Client: The target is a bacterial histidine triad nucleotide-binding protein: MKKIYSIFVLILLTITNSWCQSPEYQKKKEDKIEKGSVFTKIINRELDATIVYEDEDIIAFVPNRLQAPVHLLIVPKKEIHTINDVSEEDTLLLGKLFLVAKRLAKEQGISETGYRLSMNINEDAGQSVFHLHMHLLGGEKLGPMVTQKE

The starting minibinder is: SLRERLRRRYGSGPGYQMLAALLDASEFQYEDPAALRRIVAGQRSRLRAGALAGVDRRAIEEIIEELRTSPALSPAAAARRREQADIFELLLE

Computed backbone of the complex, before any changes:
Amino acid sequence: MKKIYSIFVLILLTITNSWCQSPEYQKKKEDKIEKGSVFTKIINRELDATIVYEDEDIIAFVPNRLQAPVHLLIVPKKEIHTINDVSEEDTLLLGKLFLVAKRLAKEQGISETGYRLSMNINEDAGQSVFHLHMHLLGGEKLGPMVTQKE
Amino acid sequence: SLRERLRRRYGSGPGYQMLAALLDASEFQYEDPAALRRIVAGQRSRLRAGALAGVDRRAIEEIIEELRTSPALSPAAAARRREQADIFELLLE
Repeated sequence: MKKIYSIFVLILLTITNSWCQSPEYQKKKEDKIEKGSVFTKIINRELDATIVYEDEDIIAFVPNRLQAPVHLLIVPKKEIHTINDVSEEDTLLLGKLFLVAKRLAKEQGISETGYRLSMNINEDAGQSVFHLHMHLLGGEKLGPMVTQKE
Repeated sequence: SLRERLRRRYGSGPGYQMLAALLDASEFQYEDPAALRRIVAGQRSRLRAGALAGVDRRAIEEIIEELRTSPALSPAAAARRREQADIFELLLE
């Protein structure tokens, strides 16, 4: 009994460690959440940004580092850390993000040429700001959805 | 400030948004010049197609002139203005 239990605990710990966020990432995430959202500072005008859309629920602005000729961040004012943290109460808010994206893509002239909407969630996607945000990318041919290293 | 004058003249639409982004892009050129050149090439194509209402070659030339001739408060500010002007010149290539 105890030998079998110890083997299962070791196996489970090994499997769990392989499928969890790294401890270093988890600590950085927790620290950033405790310090508060940089996007909330933009919302409150405590940090400057080129704002391109704003209403009661959503703000959109140009990020500091462009990944494409058209690159906008579309951000719910409600501080939701990741998509894993939404609830059914957020359904209309999440839908509104896509309607704002549609509007902004038209204003930028990329509706017909095409654009990408993406969200990065946690370590494997490279999330570094823990306030939910949607990237709007376009104005050129975009690369593959995922870059494979060889 | 130049940014405030550009916003007043061009509004808050895609043309102004491009100008504001390129004023800030000296930091991107410092870290990743290849990515910056690719992004500027896309903006150049949009400019040539008339997709950036109210922003044309003459507007870009005026911005470059202001960046190159305005007094700077420090050597670092002067260097930043030269980098910004170089980025706007890429639009005209």

Consultant: Every structure and every verdict on binding here comes from prediction rather than measurement.

Client: The first round is A20V+E31K, in the binder's second helix. A20 rests against target T50, and E31 forms a salt bridge with target R65. Is the pair harmful or helpful?

Consultant: Helpful, the predictions say, so it becomes the reference, the best design so far and the basis for the next round. V20 only grazes target T50, and K31 has no steady partner, so the contacts don't explain the gain.

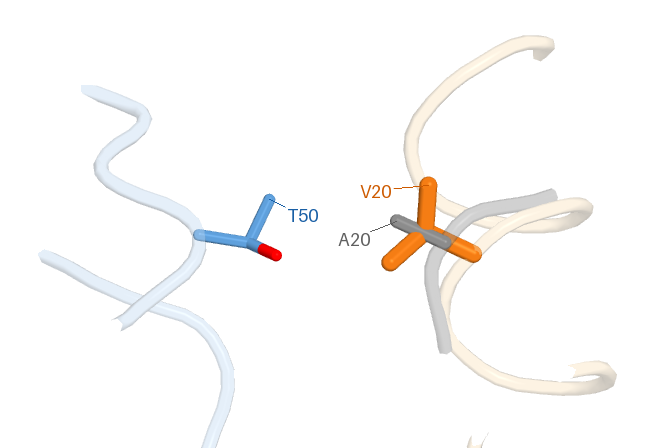
A20V beside target T50, with the old side chain gray, the new one orange and the target blue. Throughout, dashed lines are the polar contacts of just the one model drawn; only those that persist from model to model count as bonds in the text.

Client: Binder Q29 lies against target R65 and hydrogen-bonds to the backbone of target L66. Might Q29I be expected to bind more poorly?

Consultant: Yes, far poorer binding is expected, and the reference stays. No reliable pose emerges. Isoleucine's side chain cannot hydrogen-bond, which probably costs an anchor on this target loop.

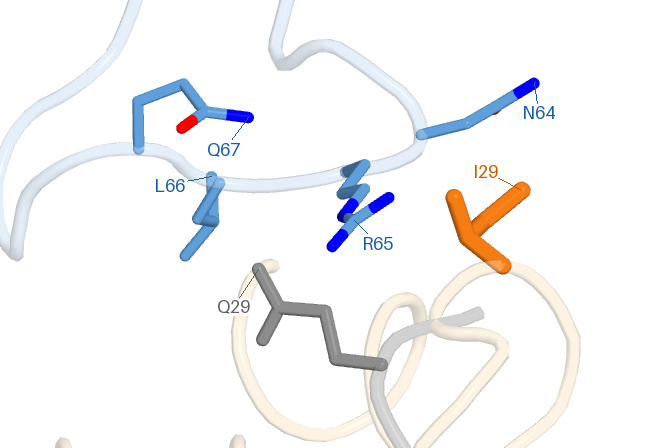
Q29I overlaid on the reference pose, with target N64, R65, L66 and Q67.

Client: A35 and S45, in the binder's third helix, have no steady target contact. Does A35K+S45K impair binding?

Consultant: No, it improves predicted binding, and both lysines are carried forward. K35 hydrogen-bonds to target Q67, while K45 finds no partner. The longer reach at 35 may be the reason, though neither substitution is tried alone.

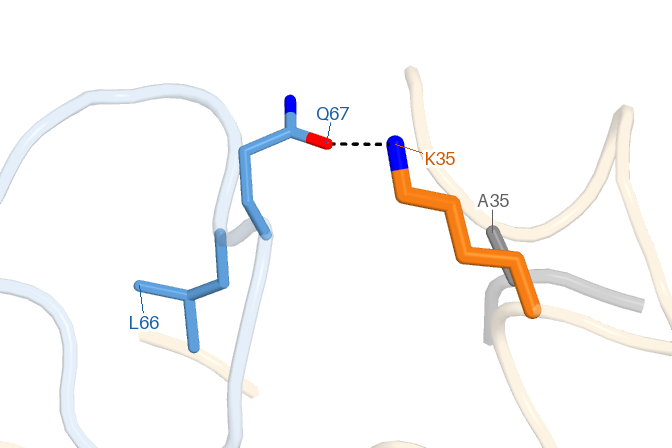
A35K with target L66 and Q67.

Client: Binder R38 lies against target E140, forms a salt bridge with it and hydrogen-bonds to the target's Q67 backbone. Binder I39 nestles against target L66, Q67 and A68. Is R38K+I39N harmful or helpful?

Consultant: Very harmful, by prediction, with no dependable pose, so both are dropped. Lysine offers fewer hydrogen-bonding options than arginine, and asparagine puts a polar group in a largely nonpolar spot. Either could be responsible.

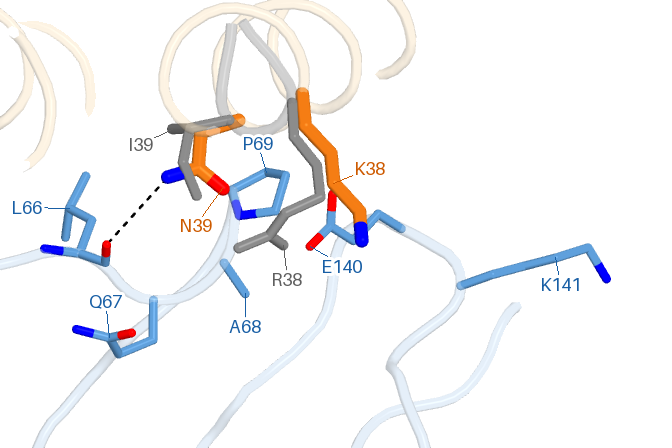
R38K+I39N with target L66 through P69, E140 and K141.

Client: Binder G42 grazes target P69 and G139, while binder R46 leans on target V70 and hydrogen-bonds to target Q108. Might G42T+R46S bind more poorly?

Consultant: Yes, it should bind much more poorly, and the reference stands. The binder cannot be placed with confidence. Threonine may crowd the target's loops, or serine may be too short to replace arginine's contacts, or both.

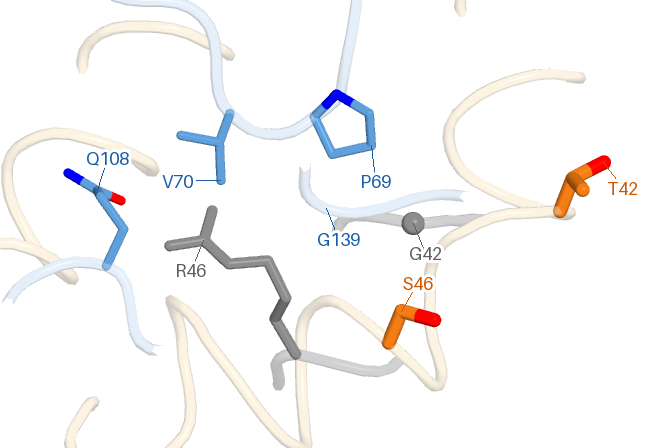
G42T+R46S overlaid on the reference pose, with target P69, V70, Q108 and G139.

Client: R3, in the binder's first helix, brushes target T50, and binder R38 holds target Q67 and E140. Does R3G+R38F impair binding?

Consultant: Yes, modelled binding is impaired, so neither is kept. G3 has no steady contact, and F38 lies against target P69 and E140 without arginine's polar bonds. The pose shifts, with binder A21, for example, moving from target L66 to V62. Losing those bonds is a plausible cause, though glycine could also loosen the first helix.

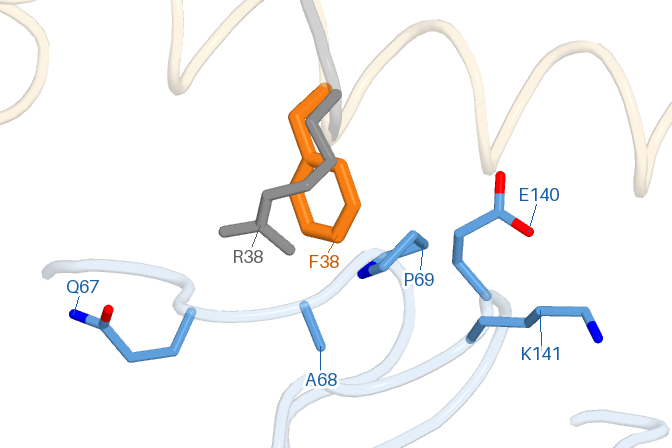
R38F with target Q67, A68, P69, E140 and K141.

Client: V20A+K31E restores the binder's starting residues, where V20 skims target T50 and K31 has no partner. Is that harmful or helpful?

Consultant: Helpful, according to the predictions, and this is the new reference. A20 settles against target T50 again, and E31 regains its salt bridge with target R65. That could explain the gain, but the opposite swap is also favored in round one, before K35 and K45 are present. The contacts don't resolve this.

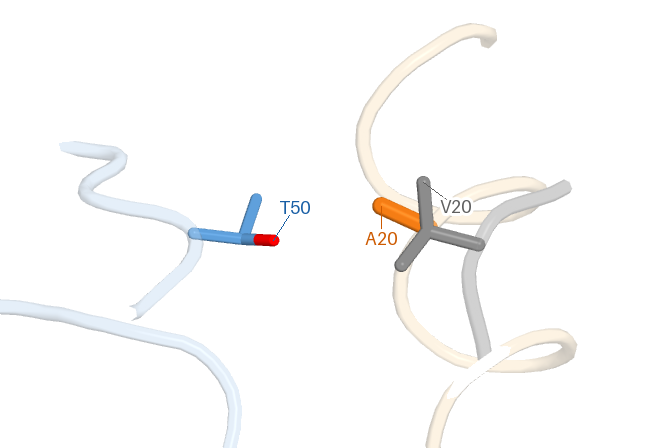
V20A with target T50.

Client: Binder I39 sits against target L66, Q67 and A68, with binder G42 close to target P69 and G139. Might I39K+G42H bind more poorly?

Consultant: Yes, much poorer binding is expected, with no trustworthy pose, and the reference holds. A charge in a nonpolar contact and a ring where glycine leaves little room are both plausible causes.

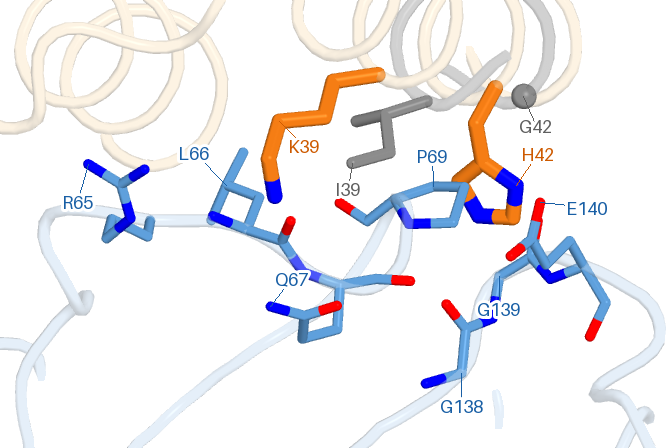
I39K+G42H overlaid on the reference pose, with target residues including L66, Q67, P69 and G139.

Client: Binder F28 rests on target N64, and its backbone hydrogen-bonds to target R65. Does F28G impair binding?

Consultant: Yes, predicted binding is severely impaired, so F28 stays. G28 hardly reaches target R65, and binder I39 loses target Q67. Glycine removes the packing surface and may make this part of the second helix too flexible.

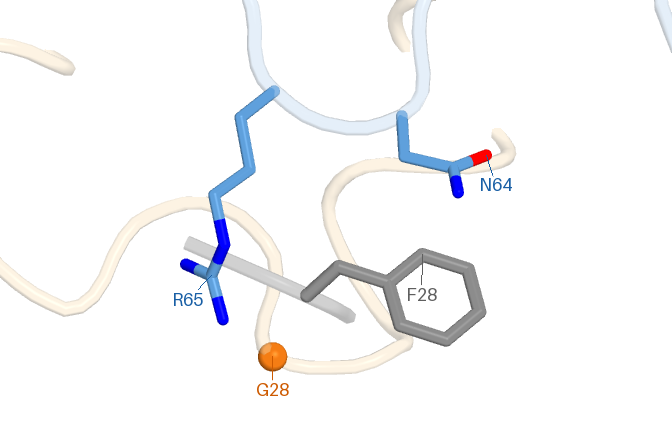
F28G with target N64 and R65.

Client: L52, in a binder loop, makes no lasting target contact. Is L52Y harmful or helpful?

Consultant: Helpful, the modelling suggests, and Y52 joins the reference. It lightly touches target P69. Aromatic rings often sit well against proline, but so faint a contact is only a tentative explanation.

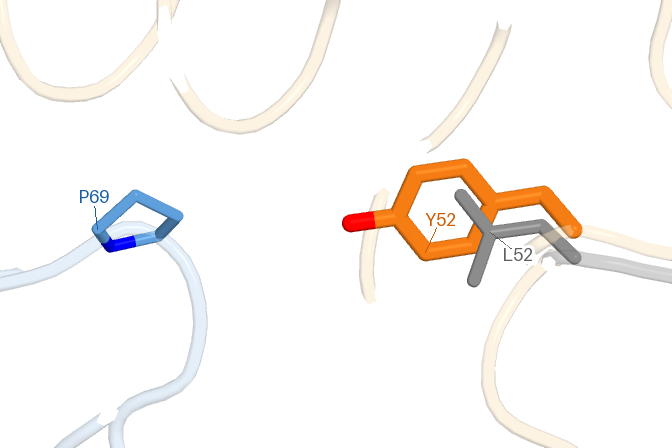
L52Y with target P69.

Client: E61, in the binder's fourth helix, also lacks a target partner. Might E61R be expected to bind more poorly?

Consultant: Yes, poorer binding is expected, and E61 is retained. R61 has no steady contact either, yet binder R38 and Q43 lose their hydrogen bonds to the target backbone at Q67 and P69. The charge reversal presumably acts indirectly, by an unclear route.

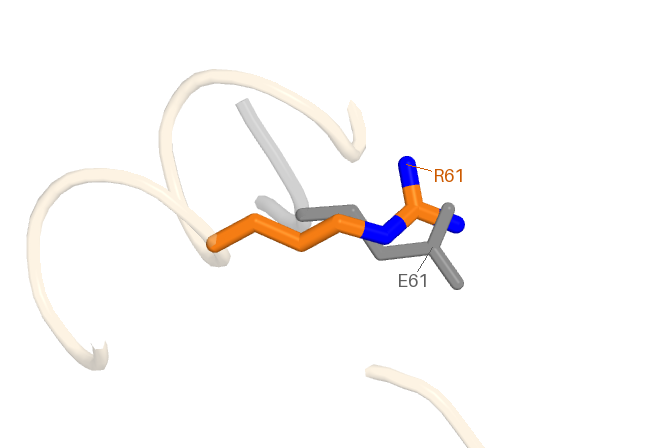
E61R, with no target residue near enough to draw.

Client: G42L changes only the binder glycine that skims target P69 and G139. Does it impair binding?

Consultant: Yes, computed binding falls sharply, so G42 remains. L42 presses against target P69 and E140, and new contacts appear elsewhere, including a salt bridge from binder R3 to target D48. However, binder P14 loses target Q108, binder R38 its bond to target Q67, and binder R46 its packing against target V70. Bulk here probably pushes the surrounding interface out of place, consistent with the threonine and histidine variants.

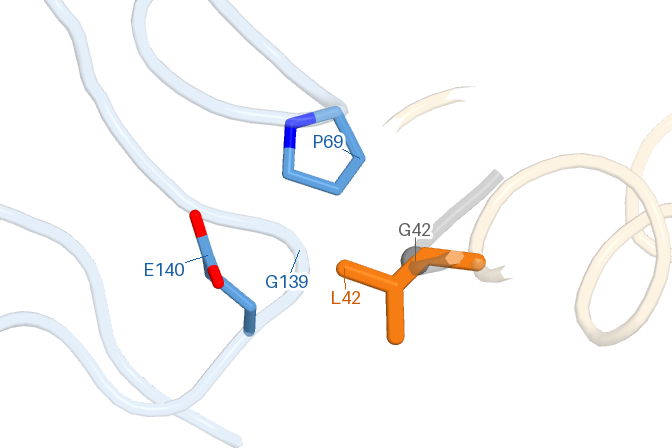
G42L with target P69, G139 and E140.

Client: Binder A21 touches target L66, and binder R38 bonds to target Q67 and E140. Is A21T+R38K harmful or helpful?

Consultant: Harmful, as modelled, and the reference is unchanged. T21 contacts target V62 and L66, but K38 holds nothing steadily, and binder Y16 loses target T50. Positive charge alone may not replace arginine's reach and geometry, although threonine could share the blame.

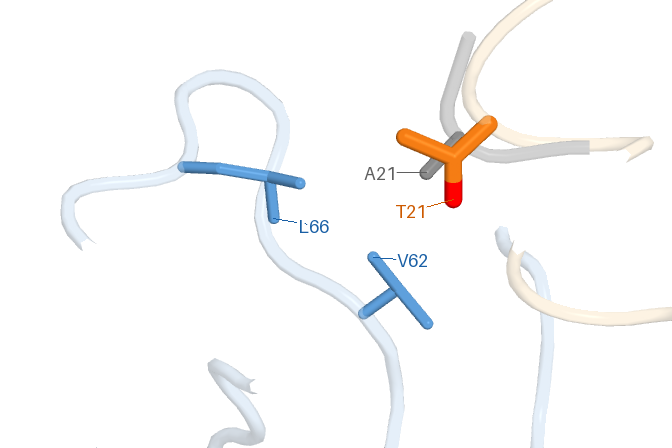
A21T with target V62 and L66.

Client: Binder E31 pairs with target R65, and binder I39 meets target L66, Q67 and A68. Might E31S+I39L bind more poorly?

Consultant: Yes, weaker binding is predicted, so neither is adopted. S31 has no partner, and L39 trades target Q67 for P69. Binder R38 loses both polar bonds, and binder Q43 its hydrogen bond to target P69. The missing charge, leucine's different shape or both may unsettle the fit.

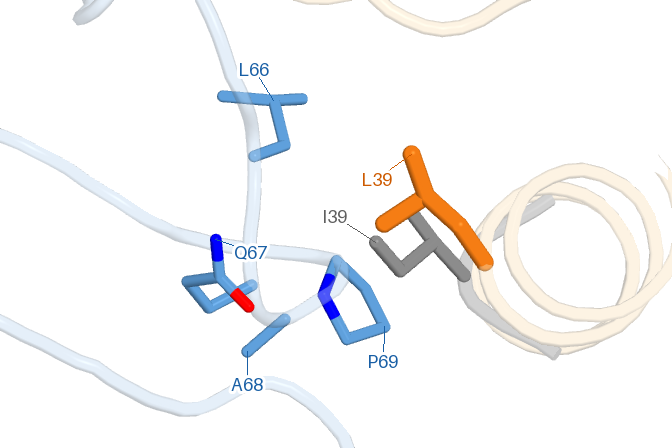
I39L with target L66, Q67, A68 and P69.

Client: P14, in the binder's second helix, lies against target Q108. Does P14D impair binding?

Consultant: Yes, heavily in the predictions, and P14 stays. D14 makes no stable contact, and binder R38 loses its bond to the target's Q67 backbone. Aspartate lacks proline's compact nonpolar ring and might also be repelled by nearby target E107.

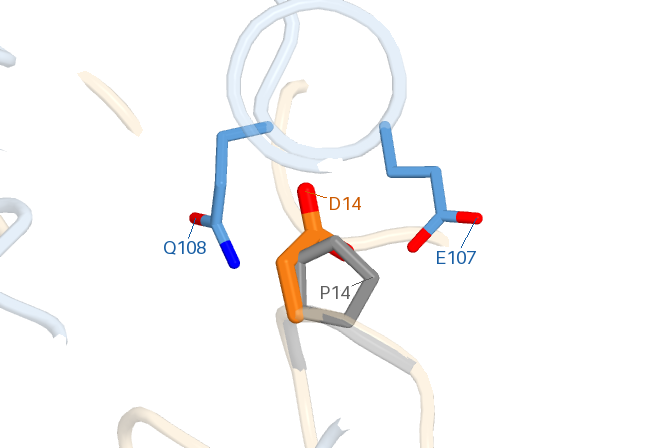
P14D with target E107 and Q108.

Client: Binder A21 and I39 both touch target L66, with I39 also reaching target Q67 and A68. Is A21S+I39H harmful or helpful?

Consultant: Strongly harmful, by prediction, leaving the reference in place. No convincing pose is found. Both substitutions add polarity around target L66, which probably prefers nonpolar neighbors, but their effects can't be separated.

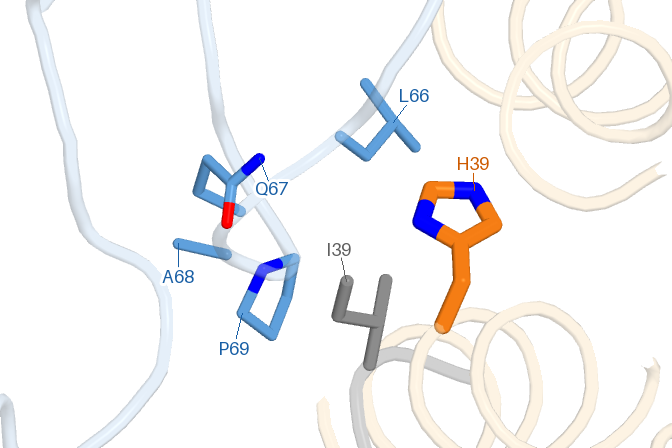
I39H overlaid on the reference pose, with target L66, Q67, A68 and P69.

Client: Binder F28 covers target N64 and R65, while binder Q43 rests on target P69 and hydrogen-bonds to its backbone. Might F28E+Q43F bind more poorly?

Consultant: No; predicted binding is similar, and the reference is kept. E28 has no steady contact, while F43 lies against target L66 and P69. Binder Q29 and Y30 gain hydrogen bonds to the target backbone at N64 and L66, and Y30 also meets target R65, though binder R46 loses target V70. The gains may offset the losses.

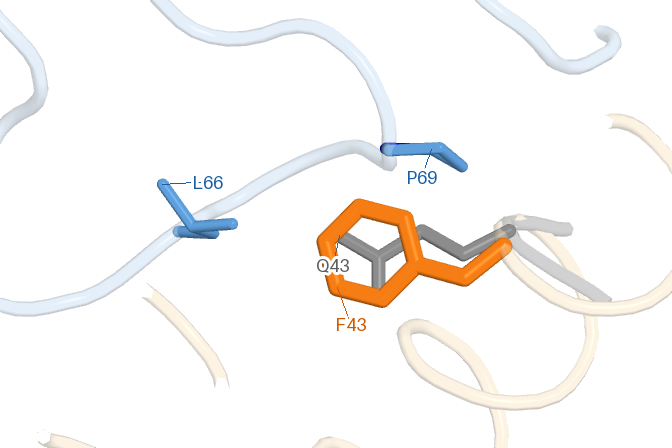
Q43F with target L66 and P69.

Client: Which design ranks best overall?

Consultant: The one carrying A35K+S45K+L52Y, which has a confidently modelled interface and is predicted to bind far better than the start: SLRERLRRRYGSGPGYQMLAALLDASEFQYEDPAKLRRIVAGQRKRLRAGAYAGVDRRAIEEIIEELRTSPALSPAAAARRREQADIFELLLE

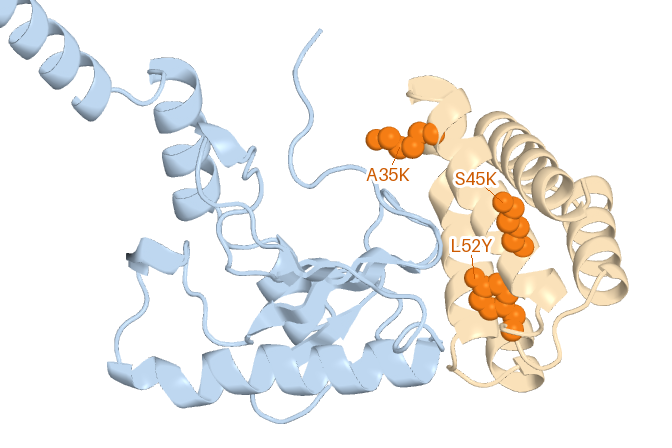
The final complex, with the target pale blue, the binder pale orange and side chains differing from the start as orange spheres.

Client: What does this target want from a binder?

Consultant: The predictions favor two helices fitted closely to the target loop from N64 to P69. On the binder, that means nonpolar A21 and I39 against target L66, Q29 bonding to the loop's backbone, and arginine at 38 linking target Q67 and E140. Binder P14, Q17 and R46 hold target Q108. Lysines at 35 and 45 are favored as a pair, as is tyrosine at 52. Binder E31 pairs with target R65, though the evidence for needing it is mixed.

They disfavor bulk at binder position 42, polar residues at 39, isoleucine at 29, aspartate at 14 and arginine at 61, although positions 21, 38, 39 and 46 are judged only from paired substitutions. At 28 they favor phenylalanine over glycine, while tolerating glutamate alongside phenylalanine at 43.